The starting design is a 63-residue minibinder that rests two helices against a bacterial type VI secretion system effector of the Hcp1 family and pairs a short strand with one of the target's own. Every structure and effect on binding described here is computed, not measured.

Target: MAIPAYMWLKDDQGNEIEGSVTITDREGSIEVLGFEHELRIPTDSDTGALTGTRKHEPFVFTKAFDSASPYLYKACSKGQTLEELVLSWYQIDESGNEQEYFRHTLNDVKITSVRPVMHNVKEADKERFPHMEQVAIRYGRITWAYVDGNIEFSDSWTEGR

Starting design: RPVFESKEEFMEAAEEAAEWMLRTGLFIYLGPDPDETPEERRERYEAFAEEFLEDMEEAWENR

Here is the predicted structure of the unmutated complex.
Amino acid sequence: MAIPAYMWLKDDQGNEIEGSVTITDREGSIEVLGFEHELRIPTDSDTGALTGTRKHEPFVFTKAFDSASPYLYKACSKGQTLEELVLSWYQIDESGNEQEYFRHTLNDVKITSVRPVMHNVKEADKERFPHMEQVAIRYGRITWAYVDGNIEFSDSWTEGR
Amino acid sequence: RPVFESKEEFMEAAEEAAEWMLRTGLFIYLGPDPDETPEERRERYEAFAEEFLEDMEEAWENR
Repeated sequence: MAIPAYMWLKDDQGNEIEGSVTITDREGSIEVLGFEHELRIPTDSDTGALTGTRKHEPFVFTKAFDSASPYLYKACSKGQTLEELVLSWYQIDESGNEQEYFRHTLNDVKITSVRPVMHNVKEADKERFPHMEQVAIRYGRITWAYVDGNIEFSDSWTEGR
Repeated sequence: RPVFESKEEFMEAAEEAAEWMLRTGLFIYLGPDPDETPEERRERYEAFAEEFLEDMEEAWENR
């Protein structure tokens, strides 16, 4: 079973926006349950030829409601910029311990939407669905890091267009 | 320093978020569309927002 990713957020003054995770060494993070991001180059659908330059798409994730939720709605509604978003990915090592192996770091982040996820409540008594929200983000810069190999690449949403 | 310095400040932000949910109606709906009237759907949204506020109070207390 996949290990959740964990996210740390900092506002425009570097203050940590605290989520509800209590796992040792990840206290105050946000547990990420779903994730979607794409970096693409437009292509001709008939020939496969490249028709433009790379384009960044919104960084989209799903999380349960937690202590960070009120801030995210506030930041979205007021157009606030966050200084940093770190999303850390973990794997199981030989000793059965979780270790970070991959990281996204986003800078100059804006929350472009926060949408609560509603389940069909007519069947709620049979299944307990977590209350979740989908968050979409635009960023100024993204850095991908493979932690173990010390390999890192950065790219800007607007530079090199 | 913490982004919210008190339960009062935190819950005020949570209440504003709940109002935002109801005002915008920007919900992602999963599963089959239920056979419901617009009024019934509004009542479900209001119940959802109340549950959100309960979850937020619990989240603060479990910090």

The binder's helices cover target Phe65, Pro70 and Tyr73, while its strand forms backbone hydrogen bonds with target Pro116, Met118 and Asn120. Each trial modifies the reference, meaning the best design so far. Residues belong to the binder unless marked as the target's.

Trial 1 changes Leu26 to Asn and Gly31 to Asn. The leucine only grazes target Val114, Arg115 and Pro116, and the glycine has no lasting contact. What follows?

Prediction: The pair is expected to help, and the variant becomes the reference. Asn26 hydrogen-bonds to target Arg115, while Asn31 bonds to target Glu123 and, through its backbone, target Asn120. Giving these loop positions polar partners probably explains the gain.

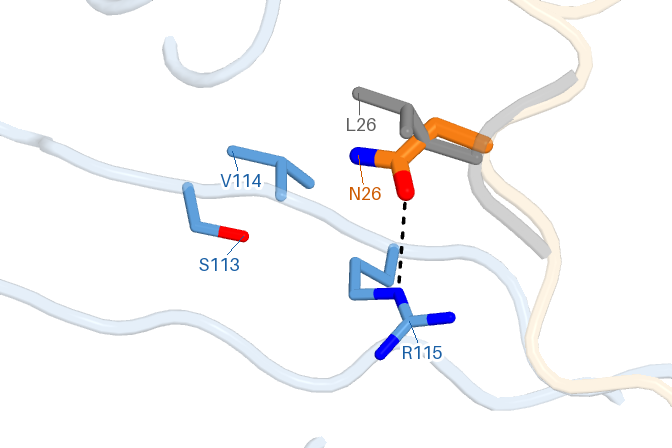
Leu26 to Asn, with the old side chain gray, the new one orange, and target Ser113, Val114 and Arg115 blue. Throughout, dashed lines are the polar contacts of just the one model drawn; the text counts only contacts that most of the models share.

Ala13 skims target Pro70, and Glu51 hydrogen-bonds to target His131. How does trial 2, Ala13 to Leu with Glu51 to Gln, fare?

Prediction: It comes out behind. Leu13 reaches target Pro70 and Lys74, but Gln51 touches target His131 without the hydrogen bond, a loss that may outweigh the added packing.

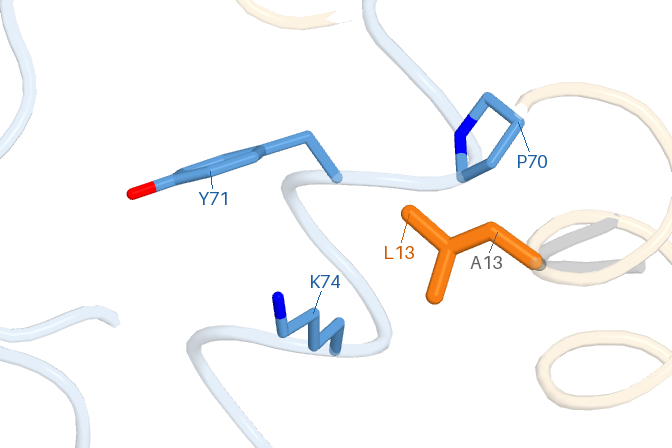
Ala13 to Leu beside target Pro70, Tyr71 and Lys74.

Trial 3 combines Phe10 to Tyr, Ile28 to Trp and Asp55 to Asn. Phe10 touches target Ser67 and Pro70; Ile28 meets target Arg115, Val117 and Gln134; Asp55 contacts target Phe65 and His131. What is the effect?

Prediction: Binding is predicted to diminish sharply. Trp28 keeps the strand's contacts, but Tyr10 loses target Ser67 and Asn55 loses target Phe65. Extra bulk or the missing charge could contribute.

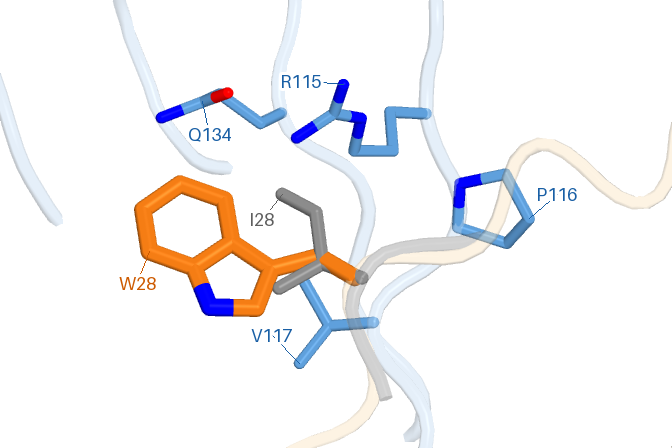
Ile28 to Trp near target Arg115, Val117 and Gln134.

Asn26 hydrogen-bonds to target Arg115, and Tyr29 lies against target Met118 and His119. What happens in trial 4, with Asn26 to Tyr and Tyr29 to Met?

Prediction: The replacements are expected to hurt badly. Tyr26 hardly reaches target Arg115, and Met29 retains only target Met118. Losing the loop's hydrogen bond is a plausible cause.

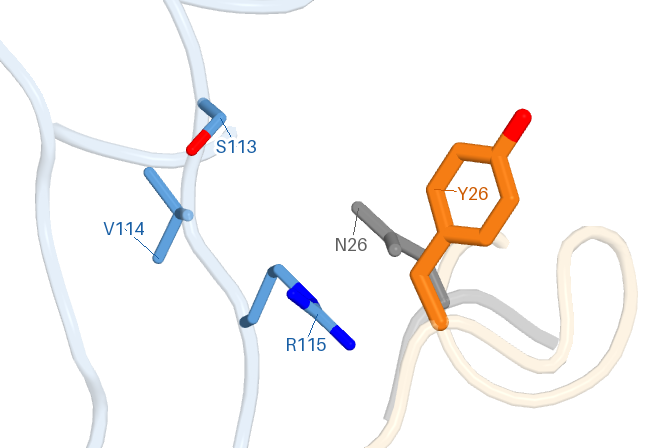
Asn26 to Tyr beside target Ser113, Val114 and Arg115.

Ala14 sits against target Pro70, while Asp55 touches target Phe65 and bonds to target His131. How does trial 5, Ala14 to Tyr plus Asp55 to Thr, compare?

Prediction: It comes out far behind, with no reliable placement on the target. There are no new contacts to interpret, though a ring may not fit where alanine's methyl group does.

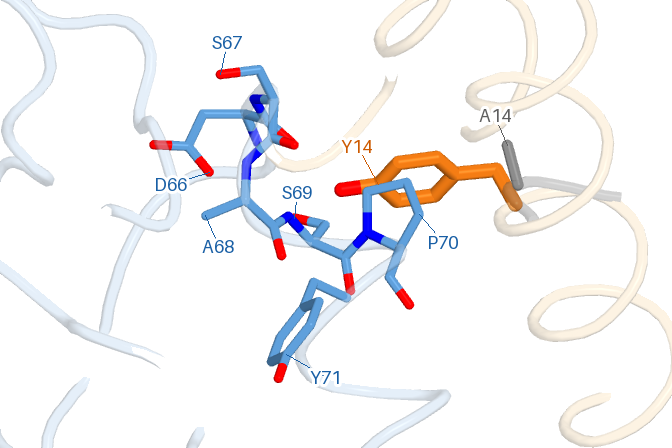
Ala14 to Tyr, with the variant overlaid on the earlier pose, near target Asp66 through Tyr71.

Trial 6 changes Tyr29 to Arg and Phe52 to Ile. Tyr29 contacts target Met118 and His119, and Phe52 nestles among target Phe65, Ser69 and Tyr73. Which way does it go?

Prediction: The pair is predicted to be deleterious. Arg29 keeps only target Met118, and Ile52 only target Phe65. The shorter, branched isoleucine probably cannot span the patch that the ring covers.

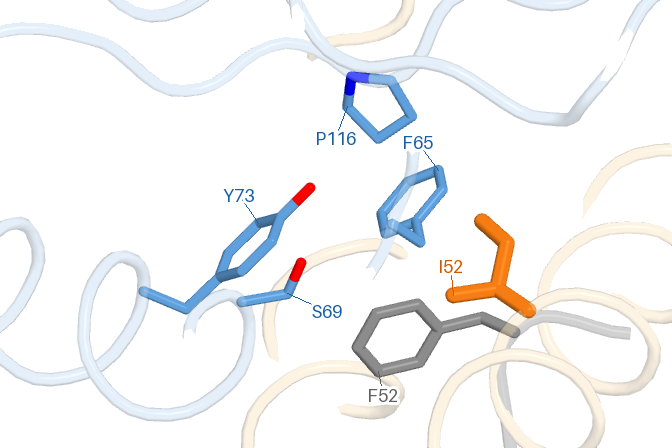
Phe52 to Ile among target Phe65, Ser69, Tyr73 and Pro116.

Ala13 brushes target Pro70, and Trp20 leans on target Tyr73 and Ser77. What comes of Ala13 to Thr and Trp20 to Phe in trial 7?

Prediction: Together they are predicted to boost binding, and both enter the reference. Thr13 meets target Pro70 and Lys74, Phe20 adds target Cys76, and Arg1 gains a backbone hydrogen bond with target Glu16. The first helix may now sit more snugly, though neither replacement is tested alone.

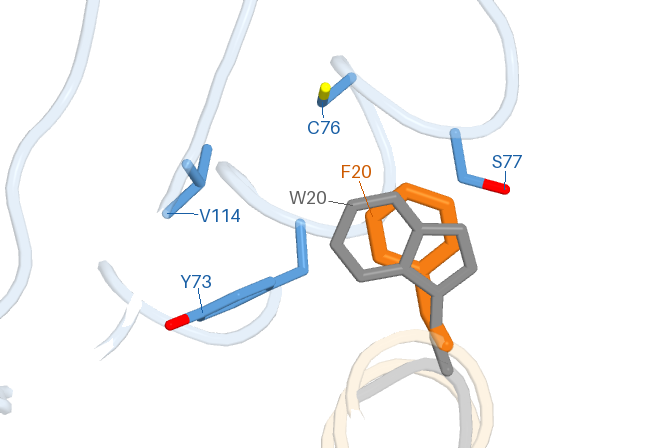
Trp20 to Phe beside target Tyr73, Cys76 and Ser77.

Trial 8 brings Arg23 to Thr, Phe27 to Leu and Arg44 to Gln. Arg23 grazes target Ser77, Phe27 contacts target Arg115 and Pro116, and Arg44 touches target Met118 and Val121. What results?

Prediction: The variant comes out behind. Thr23 has no stable contact, Leu27 gains target Met118 but loses the backbone bond to target Arg115, and Gln44 keeps only target Val121. Contacts at the binder's N-terminus also lapse, so the cost may be spread out.

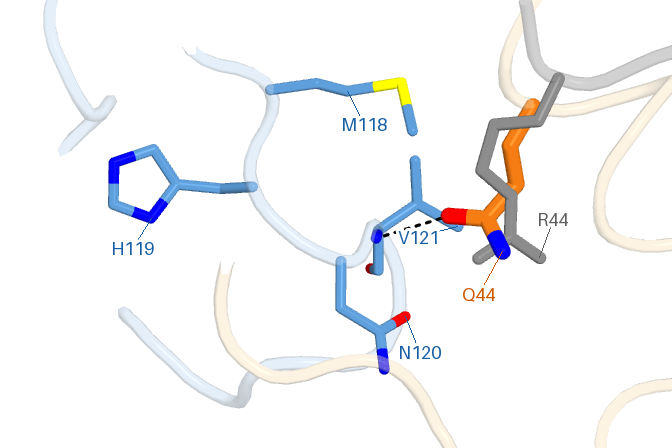
Arg44 to Gln near target Met118 through Val121.

Asn26 bonds to target Arg115, and the backbone of Asn31 to target Asn120. What does trial 9, Asn26 to Met with Asn31 to Gly, do?

Prediction: It is expected to hurt. Met26 touches target Arg115 without a hydrogen bond, and Gly31 scarcely meets target Asn120, although Pro32 picks up that backbone bond. Asp33 also loses its salt bridge to target Lys122, suggesting that these polar links matter.

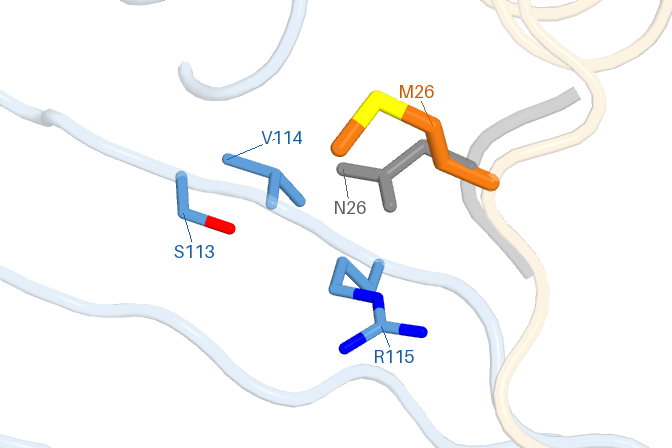
Asn26 to Met beside target Ser113, Val114 and Arg115.

Phe48 covers target Phe65 and Pro116 through Met118, while Phe52 spans target Phe65, Ser69 and Tyr73. Where do Phe48 to Ile and Phe52 to Val leave trial 10?

Prediction: It comes out far behind. Ile48 retains only target Met118, and Val52 only target Phe65. These smaller, branched side chains probably leave the hydrophobic centre underfilled.

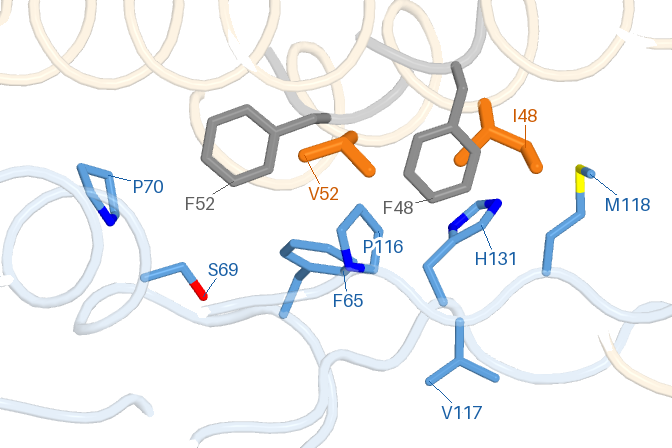
Phe48 to Ile and Phe52 to Val around target Phe65, Ser69, Pro116 and Met118.

Trial 11 makes the replacements Phe48 to Trp, on that same patch, and Glu51 to Asp, where the glutamate links to target Arg128 and His131. What is expected?

Prediction: They are predicted to diminish binding. Trp48 reaches target Tyr73, but Phe20 loses it. Asp51 keeps its charge yet gives up both the salt bridge and the hydrogen bond, presumably because it is too short.

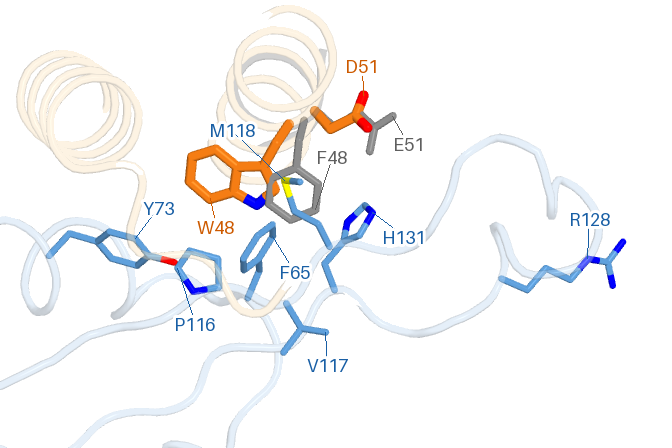
Phe48 to Trp and Glu51 to Asp near target Phe65, Tyr73, Arg128 and His131.

Val3 tucks among target Asp11, Asn15, Ile17 and Tyr71 and pairs with the backbone of target Glu16; Asp55 bonds to target His131. How about trial 12, Val3 to Asn and Asp55 to Gln?

Prediction: The combination is predicted to be deleterious. Gln55 preserves its hydrogen bond, but Asn3 retains only target Tyr71, and the N-terminal backbone pairing disappears. Valine's compact, strand-favoring shape may hold that segment in place.

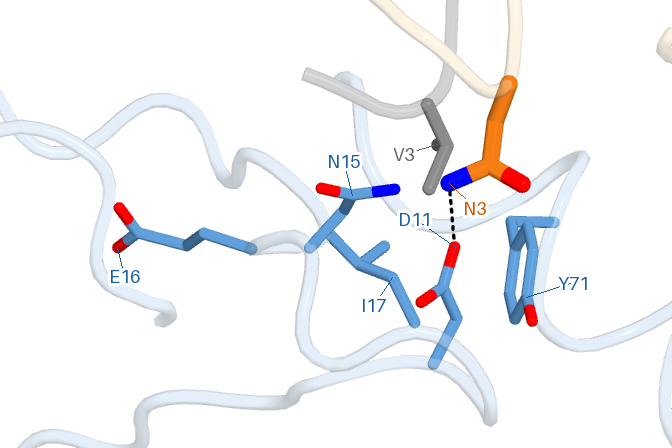
Val3 to Asn among target Asp11, Asn15, Glu16, Ile17 and Tyr71.

Trial 13 joins Tyr29 to Asp, Leu30 to Glu and Ala59 to Ile. Tyr29 and Leu30 run along target Val117 through Asn120, and Ala59 touches target Ser67. What is the net effect?

Prediction: The set is predicted to be neutral, and the reference stays. Asp29 loses most of its contact, Glu30 trades a backbone bond with target Asn120 for a hydrogen bond to target His119, and Ile59 adds target Asp66. Gains and losses may cancel.

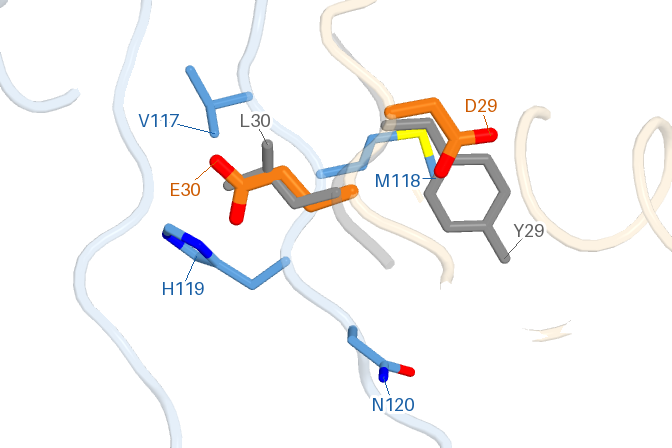
Leu30 to Glu and Tyr29 to Asp along target Val117 through Asn120.

Glu5 has no persistent contact, Phe48 covers target Phe65 and Pro116 through Met118, and Ala59 meets target Ser67. How does trial 14 fare with Glu5 to Gln, Phe48 to Met and Ala59 to Ile?

Prediction: It comes out ahead and becomes the reference. Gln5 stays off the interface, Met48 contacts target Phe65, Met118 and His131, and Ile59 adds target Asp66. Phe52 now reaches target Pro70 too. Flexible methionine may let the centre settle, but its share cannot be isolated.

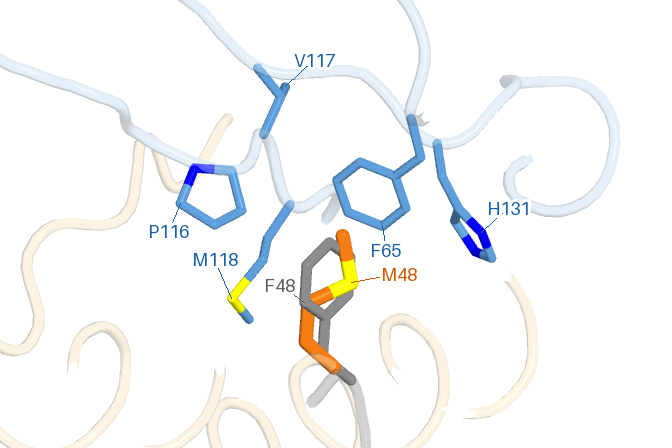
Phe48 to Met among target Phe65, Met118 and His131.

Trial 15 introduces Phe4 to Val, Phe20 to Leu and Asp55 to Asn. Phe4 touches target Tyr71; Phe20 covers target Tyr73, Cys76 and Ser77; Asp55 contacts target Phe65 and His131. What happens?

Prediction: The trio is expected to hurt greatly. Val4 still meets target Tyr71, but Leu20 and Asn55 nearly lose touch with their partners. Lost aromatic packing and the lost hydrogen bond to target His131 may both contribute.

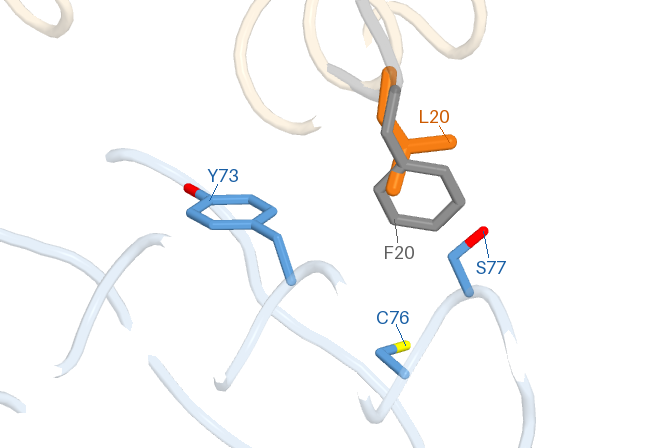
Phe20 to Leu beside target Tyr73, Cys76 and Ser77.

Val3 and Asn31 use their backbones to bond with target Glu16 and Asn120, respectively. What follows from Val3 to Tyr and Asn31 to Val in trial 16?

Prediction: Binding is predicted to diminish. Tyr3 gains a hydrogen bond to target Asp11 and Val31 still touches target Asn120, but those backbone bonds vanish. The bulky ring may push the N-terminus out of alignment.

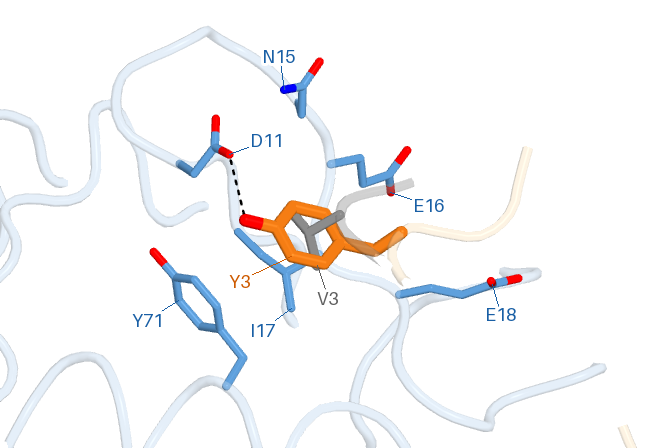
Val3 to Tyr near target Asp11, Glu16, Ile17 and Tyr71.

Ala14 abuts target Pro70, and Ile59 rests on target Asp66 and Ser67. How does trial 17, Ala14 to Trp with Ile59 to Asn, turn out?

Prediction: It is predicted to be strongly deleterious, and no dependable pose emerges. As in trial 5, crowding at position 14 is a reasonable guess that contacts cannot confirm.

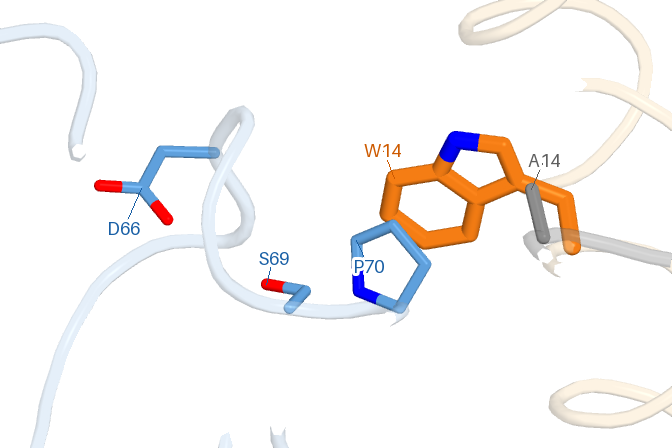
Ala14 to Trp near target Asp66, Ser69 and Pro70.

Trial 18 pairs Val3 to Arg, in the niche by target Ile17 and Tyr71, with Ala14 to Val, against target Pro70. What is the outcome?

Prediction: The variant comes out far behind. Arg3 forms a salt bridge with target Asp11 but gives up valine's packing and backbone pairing. Val14 still touches target Pro70, while Phe10 loses target Ser67, hinting that even modest bulk shifts the helix.

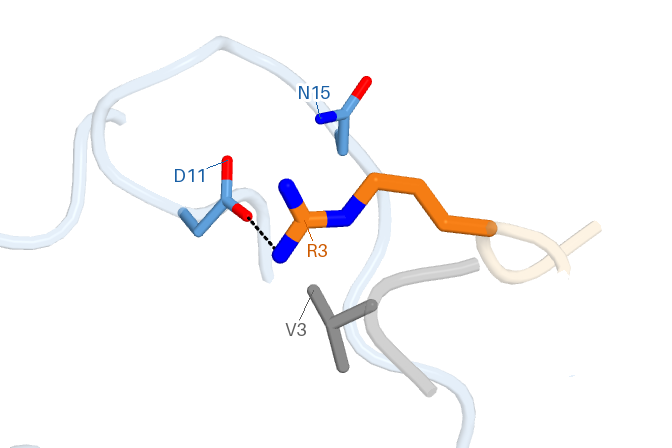
Val3 to Arg near target Asp11 and Asn15, with the old binder overlaid on the new pose.

Phe20 covers target Tyr73, Cys76 and Ser77; Leu30 lies on target Val117; Met48 meets target Phe65, Met118 and His131. What do Phe20 to Trp, Leu30 to Phe and Met48 to Phe do in trial 19?

Prediction: They are expected to hurt. Trp20 keeps the same partners, Phe30 adds target His119, and Phe48 exchanges target His131 for target Pro116 and Val117. Phe52 loses target Pro70, but the contacts offer no clear explanation.

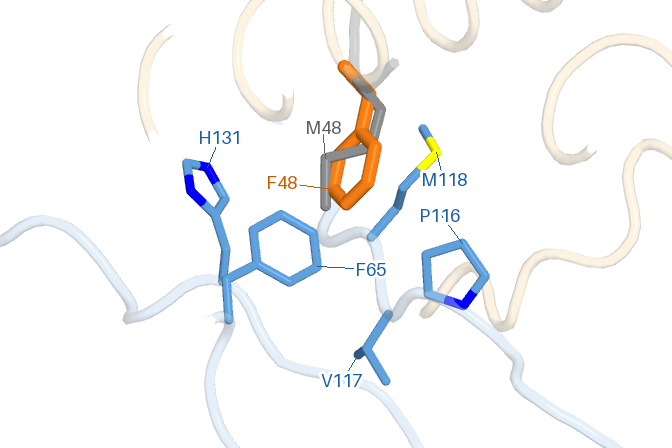
Met48 to Phe among target Phe65, Pro116, Met118 and His131.

The best design overall is that of trial 14, which comes out far ahead of the start in the prediction. It carries Glu5 to Gln, Ala13 to Thr, Trp20 to Phe, Leu26 to Asn, Gly31 to Asn, Phe48 to Met and Ala59 to Ile, and its interface is modelled with confidence.

Final design: RPVFQSKEEFMETAEEAAEFMLRTGNFIYLNPDPDETPEERRERYEAMAEEFLEDMEEIWENR

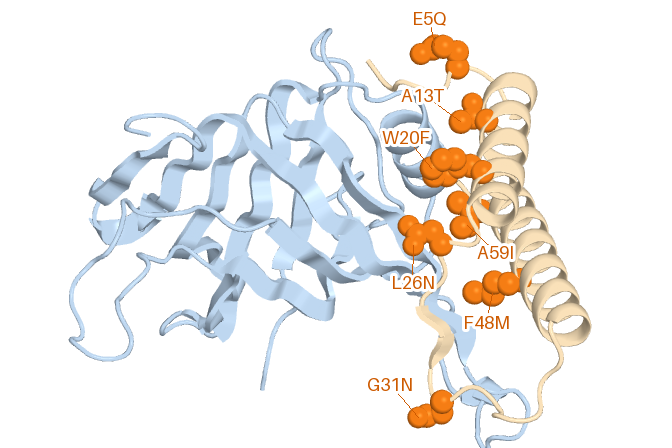
The final complex, with the target pale blue, the binder pale orange and side chains that differ from the start as orange spheres.

Because replacements always come in groups, preferences at single positions are inferences. The predictions favor a well-filled hydrophobic centre, with Phe52 and flexible Met48 over target Phe65, and Phe20 against target Tyr73 and Cys76. Thr13 and Ile59 extend the packing at the edges. Backbone pairing anchors Ile28 and Leu30 along target Pro116 through Asn120, and compact Val3 beside target Glu16.

Around that centre, the predictions favor polar side chains of suitable reach: Asn26 for target Arg115, Asn31 near target Asn120, and acidic Glu51 and Asp55 for target His131. They disfavor enlarging Ala14 against target Pro70, swapping the rings at positions 20 and 52 for smaller aliphatic groups, and trading the N-terminal backbone pairing for a side-chain bond.